Side-Chain Changes in a Minibinder Against a RanBP2-Type Domain Protein

The target is a RanBP2-type domain-containing protein from Gammaproteobacteria: MELVYSNDQLLMVNHVRNLLESAYIKSELRNEFLGSGAGDLAPLDTWPELWVAVDDVEKAKAVISNMDNESALVWHCKGCDEENPAAFDICWQCEKPKT

The starting design is a three-helix minibinder of 85 residues: QNQFEEQLNQAMDMFRKVRKIESNTEIIEILRKQLDILFSALSLMIEVEQKDKHDPKKKNKLEKFFNKNMKELLEKMQSILKKAQ

A model of the two together, with the target as the first chain:
């Protein structure tokens, strides 16, 4: 097992775990409760972590890298010129479809 | 903002349960895409909050967009979980 992702925000770790599962990569979540307990100071080494089998490390890193790249992609609404993340299929401002 | 983050964490947990019991891969893909929309919307809310503090209309519009998509997603997942009972 090797560490492939760690973040102090559980939301981000959960998102990556879902992405890995969608790519059929089994992951182990460690330290889930250490950083979220009763508001105690959480050392950096107690952040939530995702670990994968050694054979899956390259694939897991590719999934995480693709997540970062796709998060920067945008489109502009033809109706109102608002910038929308690539994931949206309608404009969040005017509700016109992407296409 | 913590409220939207908590809702999305709960939705991701619910999706993992639905994924274990729903065999239709087209339904799973639809739900997964809806989760991607919500994650992107939350990320955009954070950016708008940091950059455009003076534009409450944009903030309100984006929050309504998030809430509408979250409601639709939760209703679909709850229906699937209820039928599996």
């Amino acid at each position: 097992m090797e560490l492939v992702y760690s973040n102090d925000q559980l939301l981000m770790v959960n998102h990556v775990r879902n992405l890995l599962e969608s790519a059929y990569i089994k992951s182990e979540l460690r330290n889930e409760f250490l950083g979220s307990g009763a508001g105690d100071l959480a050392p950096l080494d107690t952040w939530p972590e995702l670990w994968v089998a050694v054979d899956d490390v390259e694939k897991a890193k590719a999934v995480i890298s693709n997540m970062d790249n796709e998060s920067a992609l945008v489109w502009h609404c033809k109706g109102c010129d608002e910038e929308n993340p690539a994931a949206f299929d309608i404009c969040w401002q005017c509700e016109k479809p992407k296409t | 903002q913590n409220q939207f983050e908590e809702q999305l964490n709960q939705a991701m947990d619910m999706f993992r349960k639905v994924r274990k019991i729903e065999s239709n891969t087209e339904i799973i893909e639809i739900l997964r895409k809806q989760l991607d929309i919500l994650f992107s919307a939350l990320s955009l809310m954070i950016e708008v909050e940091q950059k455009d503090k003076h534009d409450p209309k944009k903030k309100n519009k984006l929050e309504k967009f998030f809430n509408k998509n979250m409601k639709e997603l939760l209703e679909k997942m709850q229906s699937i979980l209820k039928k599996a009972q």

The site has two parts. A target helix presents Leu11, Met12, Asn14, His15, Arg17, Asn18, Glu21 and Ser22, chiefly to the binder's first and second helices. A largely nonpolar patch, made of target Pro85, Phe88, Ile90 and Trp92, meets the second and third. All structures and binding outcomes here come from computation rather than experiment. Each candidate is made by changing the binder, and is compared with the reference, the best design up to that point.

The first candidate carries M12L in helix 1 and S40E in helix 2. The modeled complex suggests that this pair loosens binding relative to the starting design. Binder Leu12 keeps methionine's contacts with target Asn14 and Asn18 but loses His15. Glu40, like the serine it replaces, lies against target Pro85 and Phe88, a nonpolar setting that may suit a charge poorly.

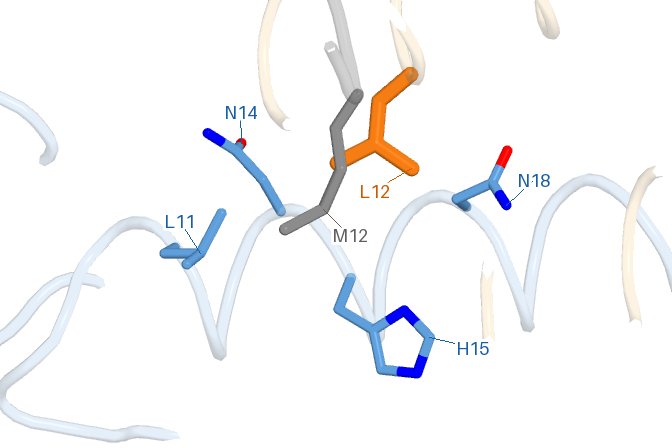
M12L near target Leu11, Asn14, His15 and Asn18, with the old side chain gray, the new one orange and target residues blue. Only one of the repeated predictions is pictured each time, with dashes for its possible hydrogen bonds; the text counts only contacts that most of the models share.

With M12L alone, the binder is predicted to grip the target about the same, so the reference stands. Leucine again touches target Asn14 and Asn18 without reaching His15. Since this change is tolerated by itself, the previous loss is best attributed to Glu40.

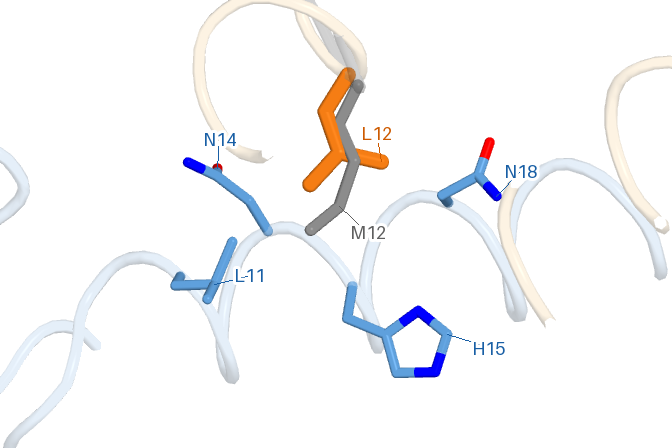
M12L beside target Leu11, Asn14, His15 and Asn18.

The predicted effect of R16K in helix 1 with F65Q in helix 3 is strongly unfavorable. The candidate cannot be placed reliably on the target. In the reference, binder Arg16 forms a salt bridge with target Glu21, while Phe65 rests against target Phe88, Ile90 and Trp92. Losing an aromatic ring there could be costly, but the two changes cannot be separated.

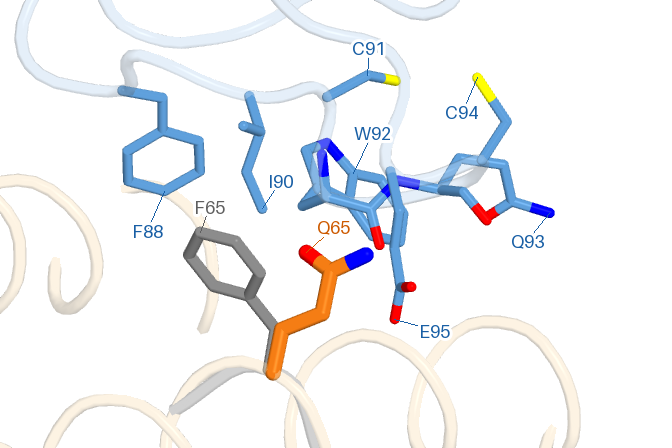
F65Q, laid onto the reference pose, near target Phe88, Ile90 and Trp92.

Modeling suggests that L62F, in helix 3, greatly loosens binding. Binder Leu62 touches only target Trp92, whereas phenylalanine also reaches Pro85 and Phe88. The whole binder shifts, however, and its Asn9 loses a hydrogen bond to target Asn14. The ring may be too bulky for the original arrangement, so that local contacts come at the expense of overall fit.

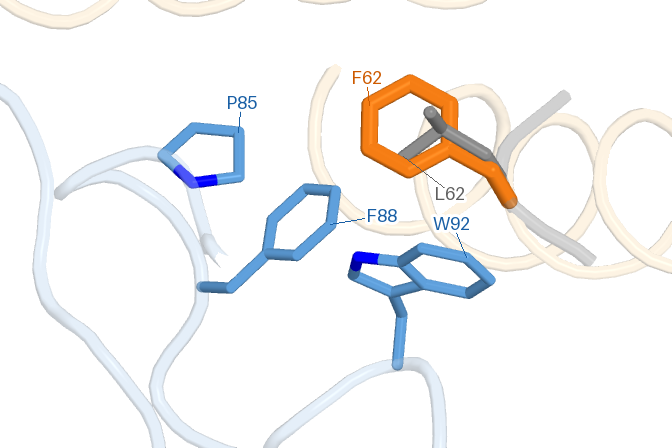
L62F among target Pro85, Phe88 and Trp92.

With E5L in helix 1 and K68R in helix 3, the binder is expected to grip worse. Leu5 lies against target Leu11, as glutamate does, and Arg68 makes a salt bridge with target Glu95, which lysine only grazes. Both look reasonable chemically. Binder Asn9 and Arg16 lose some packing, but the contacts offer no clear explanation.

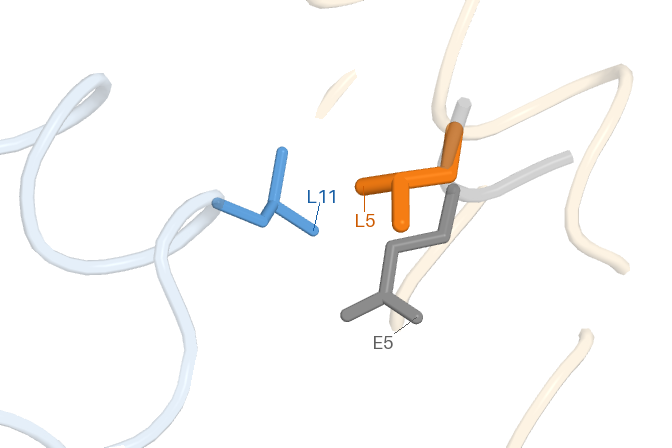
E5L next to target Leu11.

The computed effect of L8Q in helix 1 with L44I in helix 2 is about neutral. Gln8 stays against target Leu11 and adds hydrogen bonds to its backbone and to Asn14. Ile44 keeps target Pro85 but trades Trp92 for Phe88. The binder shifts and its Asn9 lets go of target Asn14, so gains and losses may cancel. Neither change is kept.

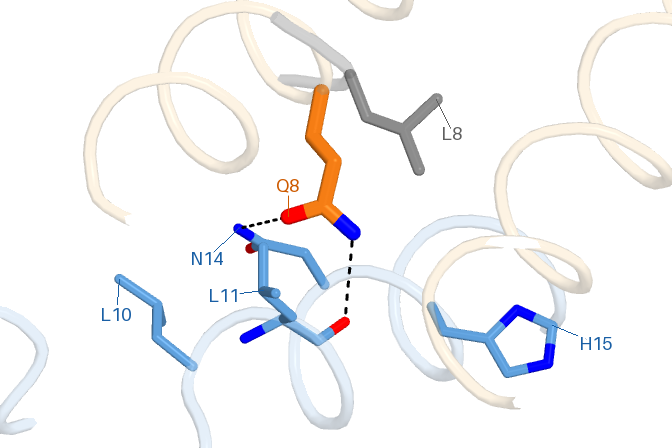
L8Q near target Leu10, Leu11, Asn14 and His15, with the old binder laid onto the new pose.

The model suggests that R16K together with K58F, in helix 3, greatly loosens binding. No dependable complex emerges. The reference has binder Arg16 paired with target Glu21 and Lys58 lying along target Trp92. Both candidates containing Lys16 lose their pose, but each also alters a neighbor of Trp92, so neither establishes lysine as the cause.

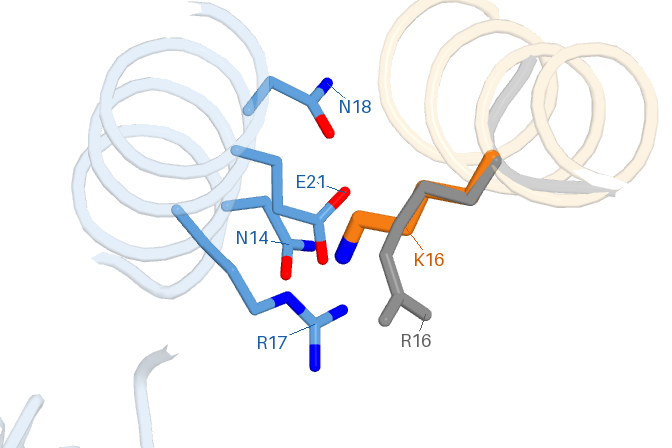
R16K, laid onto the reference pose, near target Asn14, Arg17, Asn18 and Glu21.

With F39D in helix 2, the binder is predicted to grip much worse. Binder Phe39 covers target Leu11, Met12 and His15, while aspartate retains only His15. A short, charged side chain presumably cannot replace a ring that shields two hydrophobic residues from water.

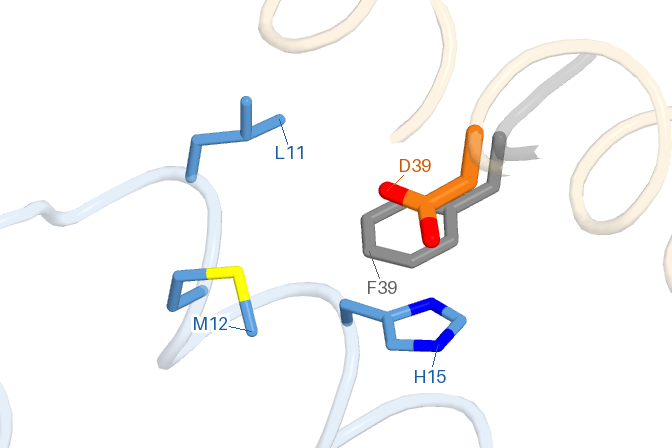
F39D facing target Leu11, Met12 and His15.

The predicted effect of R16D is essentially nil. Binder Arg16 pairs with target Glu21 but also sits close to the like charge of target Arg17. Aspartate gives up Glu21 and forms a salt bridge with Arg17 instead. With both charges on offer, this spot seems able to accept either partner. The reference keeps arginine.

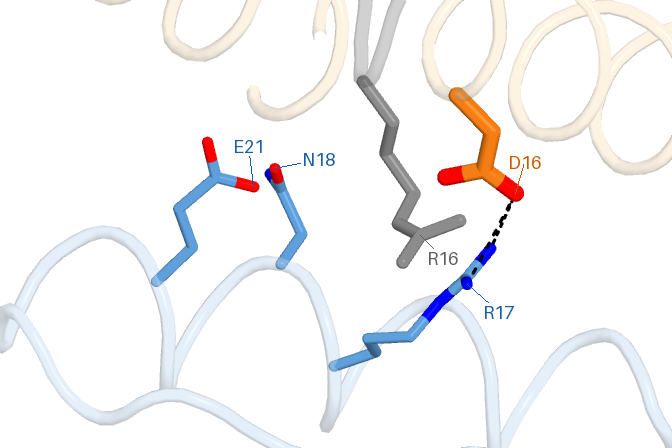
R16D beside target Arg17, Asn18 and Glu21.

The modeled complex suggests that R16L also leaves binding about unchanged, and it is not adopted. Leucine rests against target Arg17 and Glu21 with no ionic pairing. Removing an attraction and a repulsion together may cost little, and in this background the salt bridge appears dispensable.

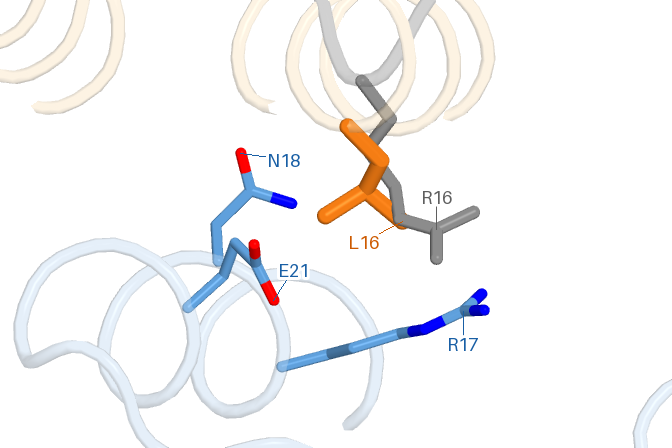
R16L beside target Arg17, Asn18 and Glu21.

With M12L and F15L, both in helix 1, the binder is predicted to grip better, and this candidate becomes the reference. Binder Leu12 now contacts target Asn14, His15 and Asn18. Phe15 has no stable target contact, and its replacement only brushes Asn18. The notable difference is at binder Arg19, which exchanges a hydrogen bond to the backbone of target Glu21 for bonds to Ser22 and to the side chain and backbone of Asn18. Because M12L alone is neutral, F15L appears to supply the gain, at least alongside Leu12, perhaps by letting the helix settle differently.

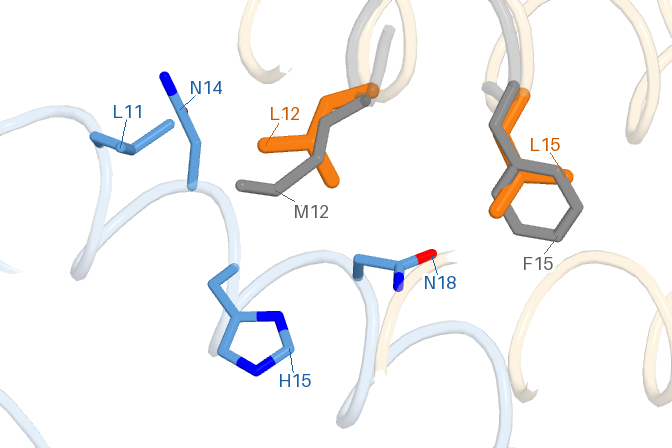
M12L and F15L near target Leu11, Asn14, His15 and Asn18.

The computed effect of L44M on this new reference is unfavorable. Methionine keeps leucine's contacts with target Pro85 and Trp92 and adds Phe88. The contacts do not explain the loss, although a flexible, unbranched chain may fit this space less well.

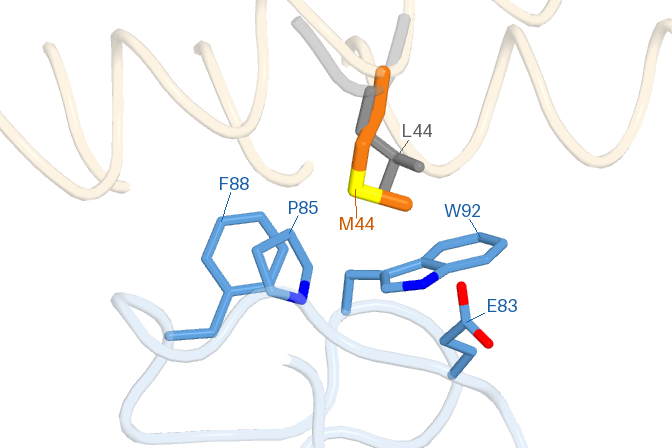
L44M among target Glu83, Pro85, Phe88 and Trp92.

Modeling suggests that L15F, combined with T25L in helix 2, loosens binding. The restored phenylalanine presses on target Asn18, while binder Arg19 loses its hydrogen bonds to that residue and Leu12 loses target His15. Position 25 only skims target Tyr24 in either form. This fits the idea that a ring at 15 hinders its neighbors, though T25L may contribute.

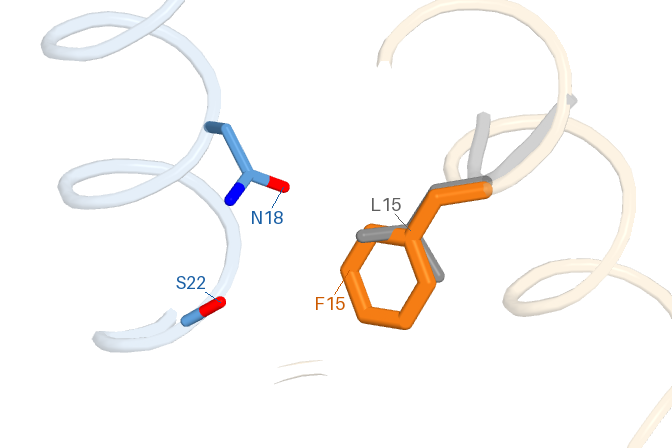
L15F near target Asn18 and Ser22.

With L35F and F39W in helix 2, the binder is expected to grip much worse. Phe35 leans on target Asn18, which leucine hardly reaches. Trp39 keeps target Leu11, Met12 and His15 and adds a hydrogen bond to His15. Yet binder Leu12 loses His15, and Arg19 loses its bond to the Asn18 backbone. The added bulk may crowd the target helix, but either change could be responsible.

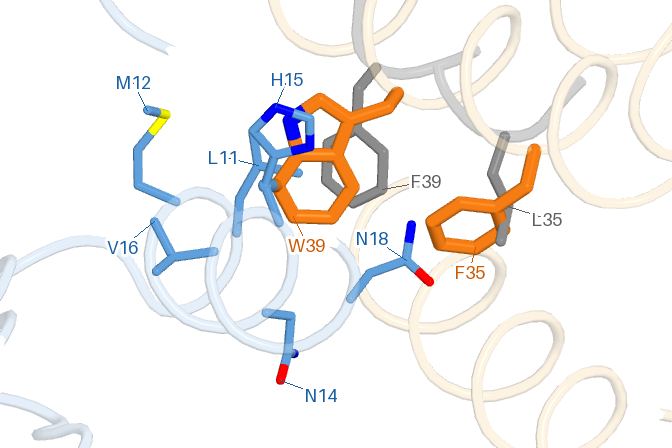
F39W and L35F facing target Leu11, Met12, Asn14, His15, Val16 and Asn18.

The predicted effect of N9V in helix 1 with K58L is strongly unfavorable, and the model finds no convincing placement. In the reference, binder Asn9 only grazes target Leu11 and Asn14, while Lys58 lies along Trp92. Lysine can offer an aromatic ring both a long carbon chain and a positive charge. That might matter here, but neither replacement of Lys58 is tested alone.

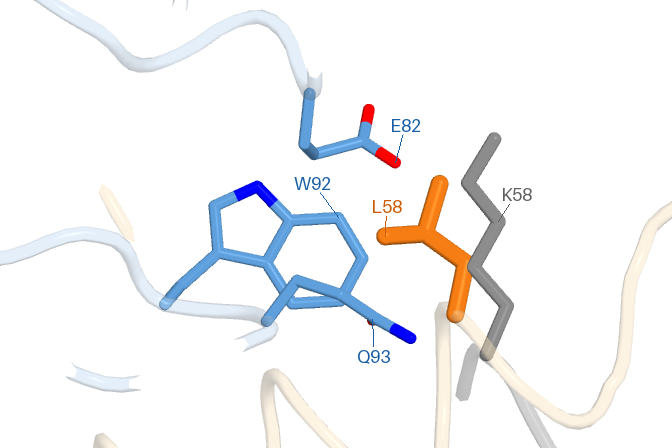
K58L, laid onto the reference pose, near target Glu82, Trp92 and Gln93.

The modeled complex suggests that R19Q, in helix 1, greatly loosens binding. Binder Arg19 forms hydrogen bonds with target Asn18 and Ser22 and a salt bridge with Glu21. Glutamine holds no lasting contact, and packing by binder Leu12 and Phe39 also thins. Arginine's reach, charge and several hydrogen-bond donors appear well matched to this polar cluster.

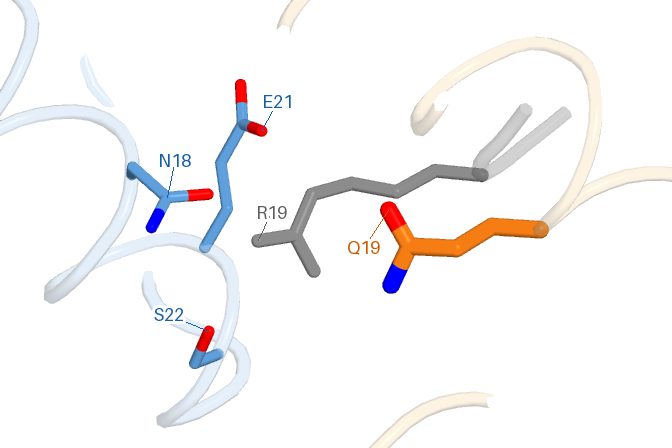
R19Q opposite target Asn18, Glu21 and Ser22.

With R16N, the binder is predicted to grip much worse. The salt bridge to target Glu21 disappears, and asparagine finds no steady partner. Binder Leu12, Arg19 and Phe39 lose contacts too. The earlier, tolerated aspartate and leucine each still engage the target, so position 16 may need some contact rather than a particular charge. Those changes are made in the starting design, however, and the background may matter.

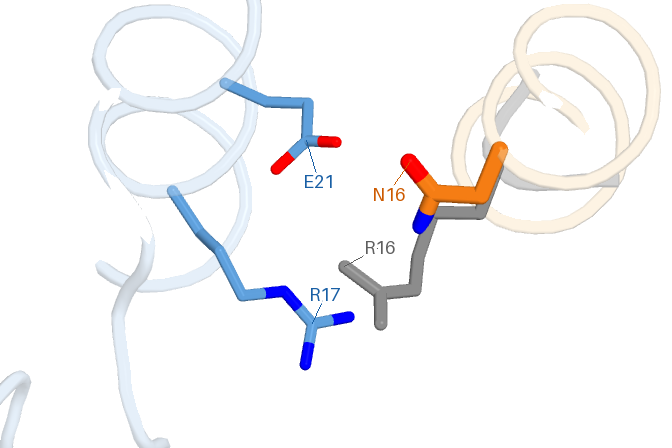
R16N opposite target Arg17 and Glu21.

The computed effect of R32N, in helix 2, is favorable, and this candidate becomes the reference. Binder Arg32 makes only glancing contact with target Asn18, Leu19 and Ser22. Asparagine forms hydrogen bonds to Asn18 and Ser22, apparently because its short amide sits at a suitable distance. The gain comes even though binder Arg19 gives up its bond to the Asn18 backbone.

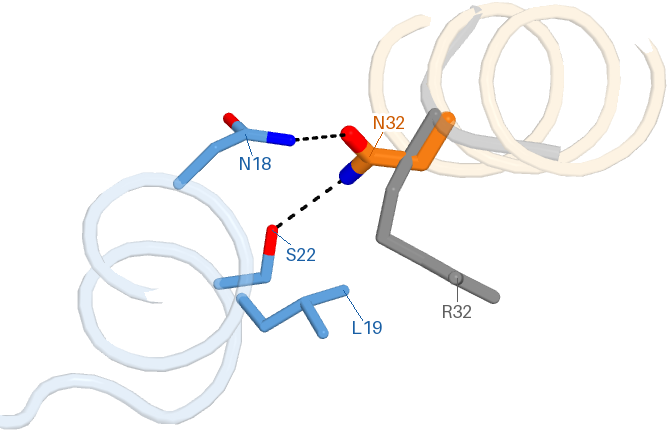
R32N beside target Asn18, Leu19 and Ser22.

Modeling suggests that I37V, in helix 2, leaves binding about the same. Valine keeps isoleucine's contact with target Phe88 and also touches Ala87, while binder Lys61 loses a hydrogen bond to the backbone of target Gln93. Either branched side chain seems adequate, and the reference retains isoleucine.

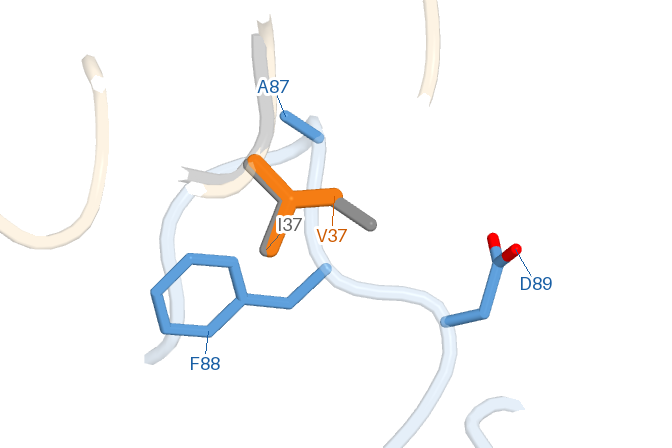
I37V near target Ala87, Phe88 and Asp89.

The best design overall carries M12L, F15L and R32N. Its interface is modeled with confidence, and it is predicted to bind far better than the starting design.

Its sequence is: QNQFEEQLNQALDMLRKVRKIESNTEIIEILNKQLDILFSALSLMIEVEQKDKHDPKKKNKLEKFFNKNMKELLEKMQSILKKAQ

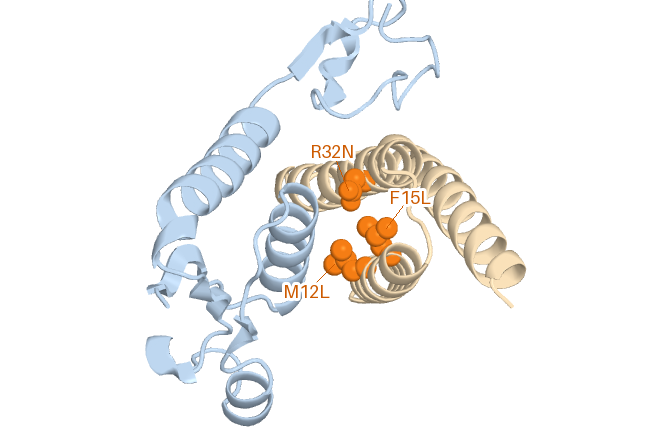
The final complex, with the target pale blue, the binder pale orange and the side chains that differ from the start as orange spheres.

Along the target helix, the predictions favor nonpolar cover at one end and hydrogen bonding at the other. Binder Phe39 covers target Leu11, Met12 and His15, flanked by Leu8 and Leu12. Binder Arg19 and Asn32 both bond to target Asn18 and Ser22, the first with a long, charged side chain and the second with a short amide. Leucine is preferred to phenylalanine at binder position 15, apparently for its effect on neighboring residues. Position 16 is best left as arginine facing target Glu21, although the starting design tolerates aspartate or leucine.

Against target Pro85, Phe88, Ile90 and Trp92, the predictions favor keeping a close, mostly nonpolar fit: isoleucine or valine at binder position 37, small residues at 40 and 41, and leucine at 44 and 62. Binder Phe65, Lys58 and Lys61 complete the contact with Trp92, though none is tested individually.

The predictions argue against an acidic residue at binder position 39 or 40, glutamine at 19, asparagine at 16, methionine at 44, phenylalanine at 62, and enlarging 35 and 39 together. On this target, a side chain that touches more residues often gives poorer predicted binding, so each change has to be judged by its effect on the whole interface.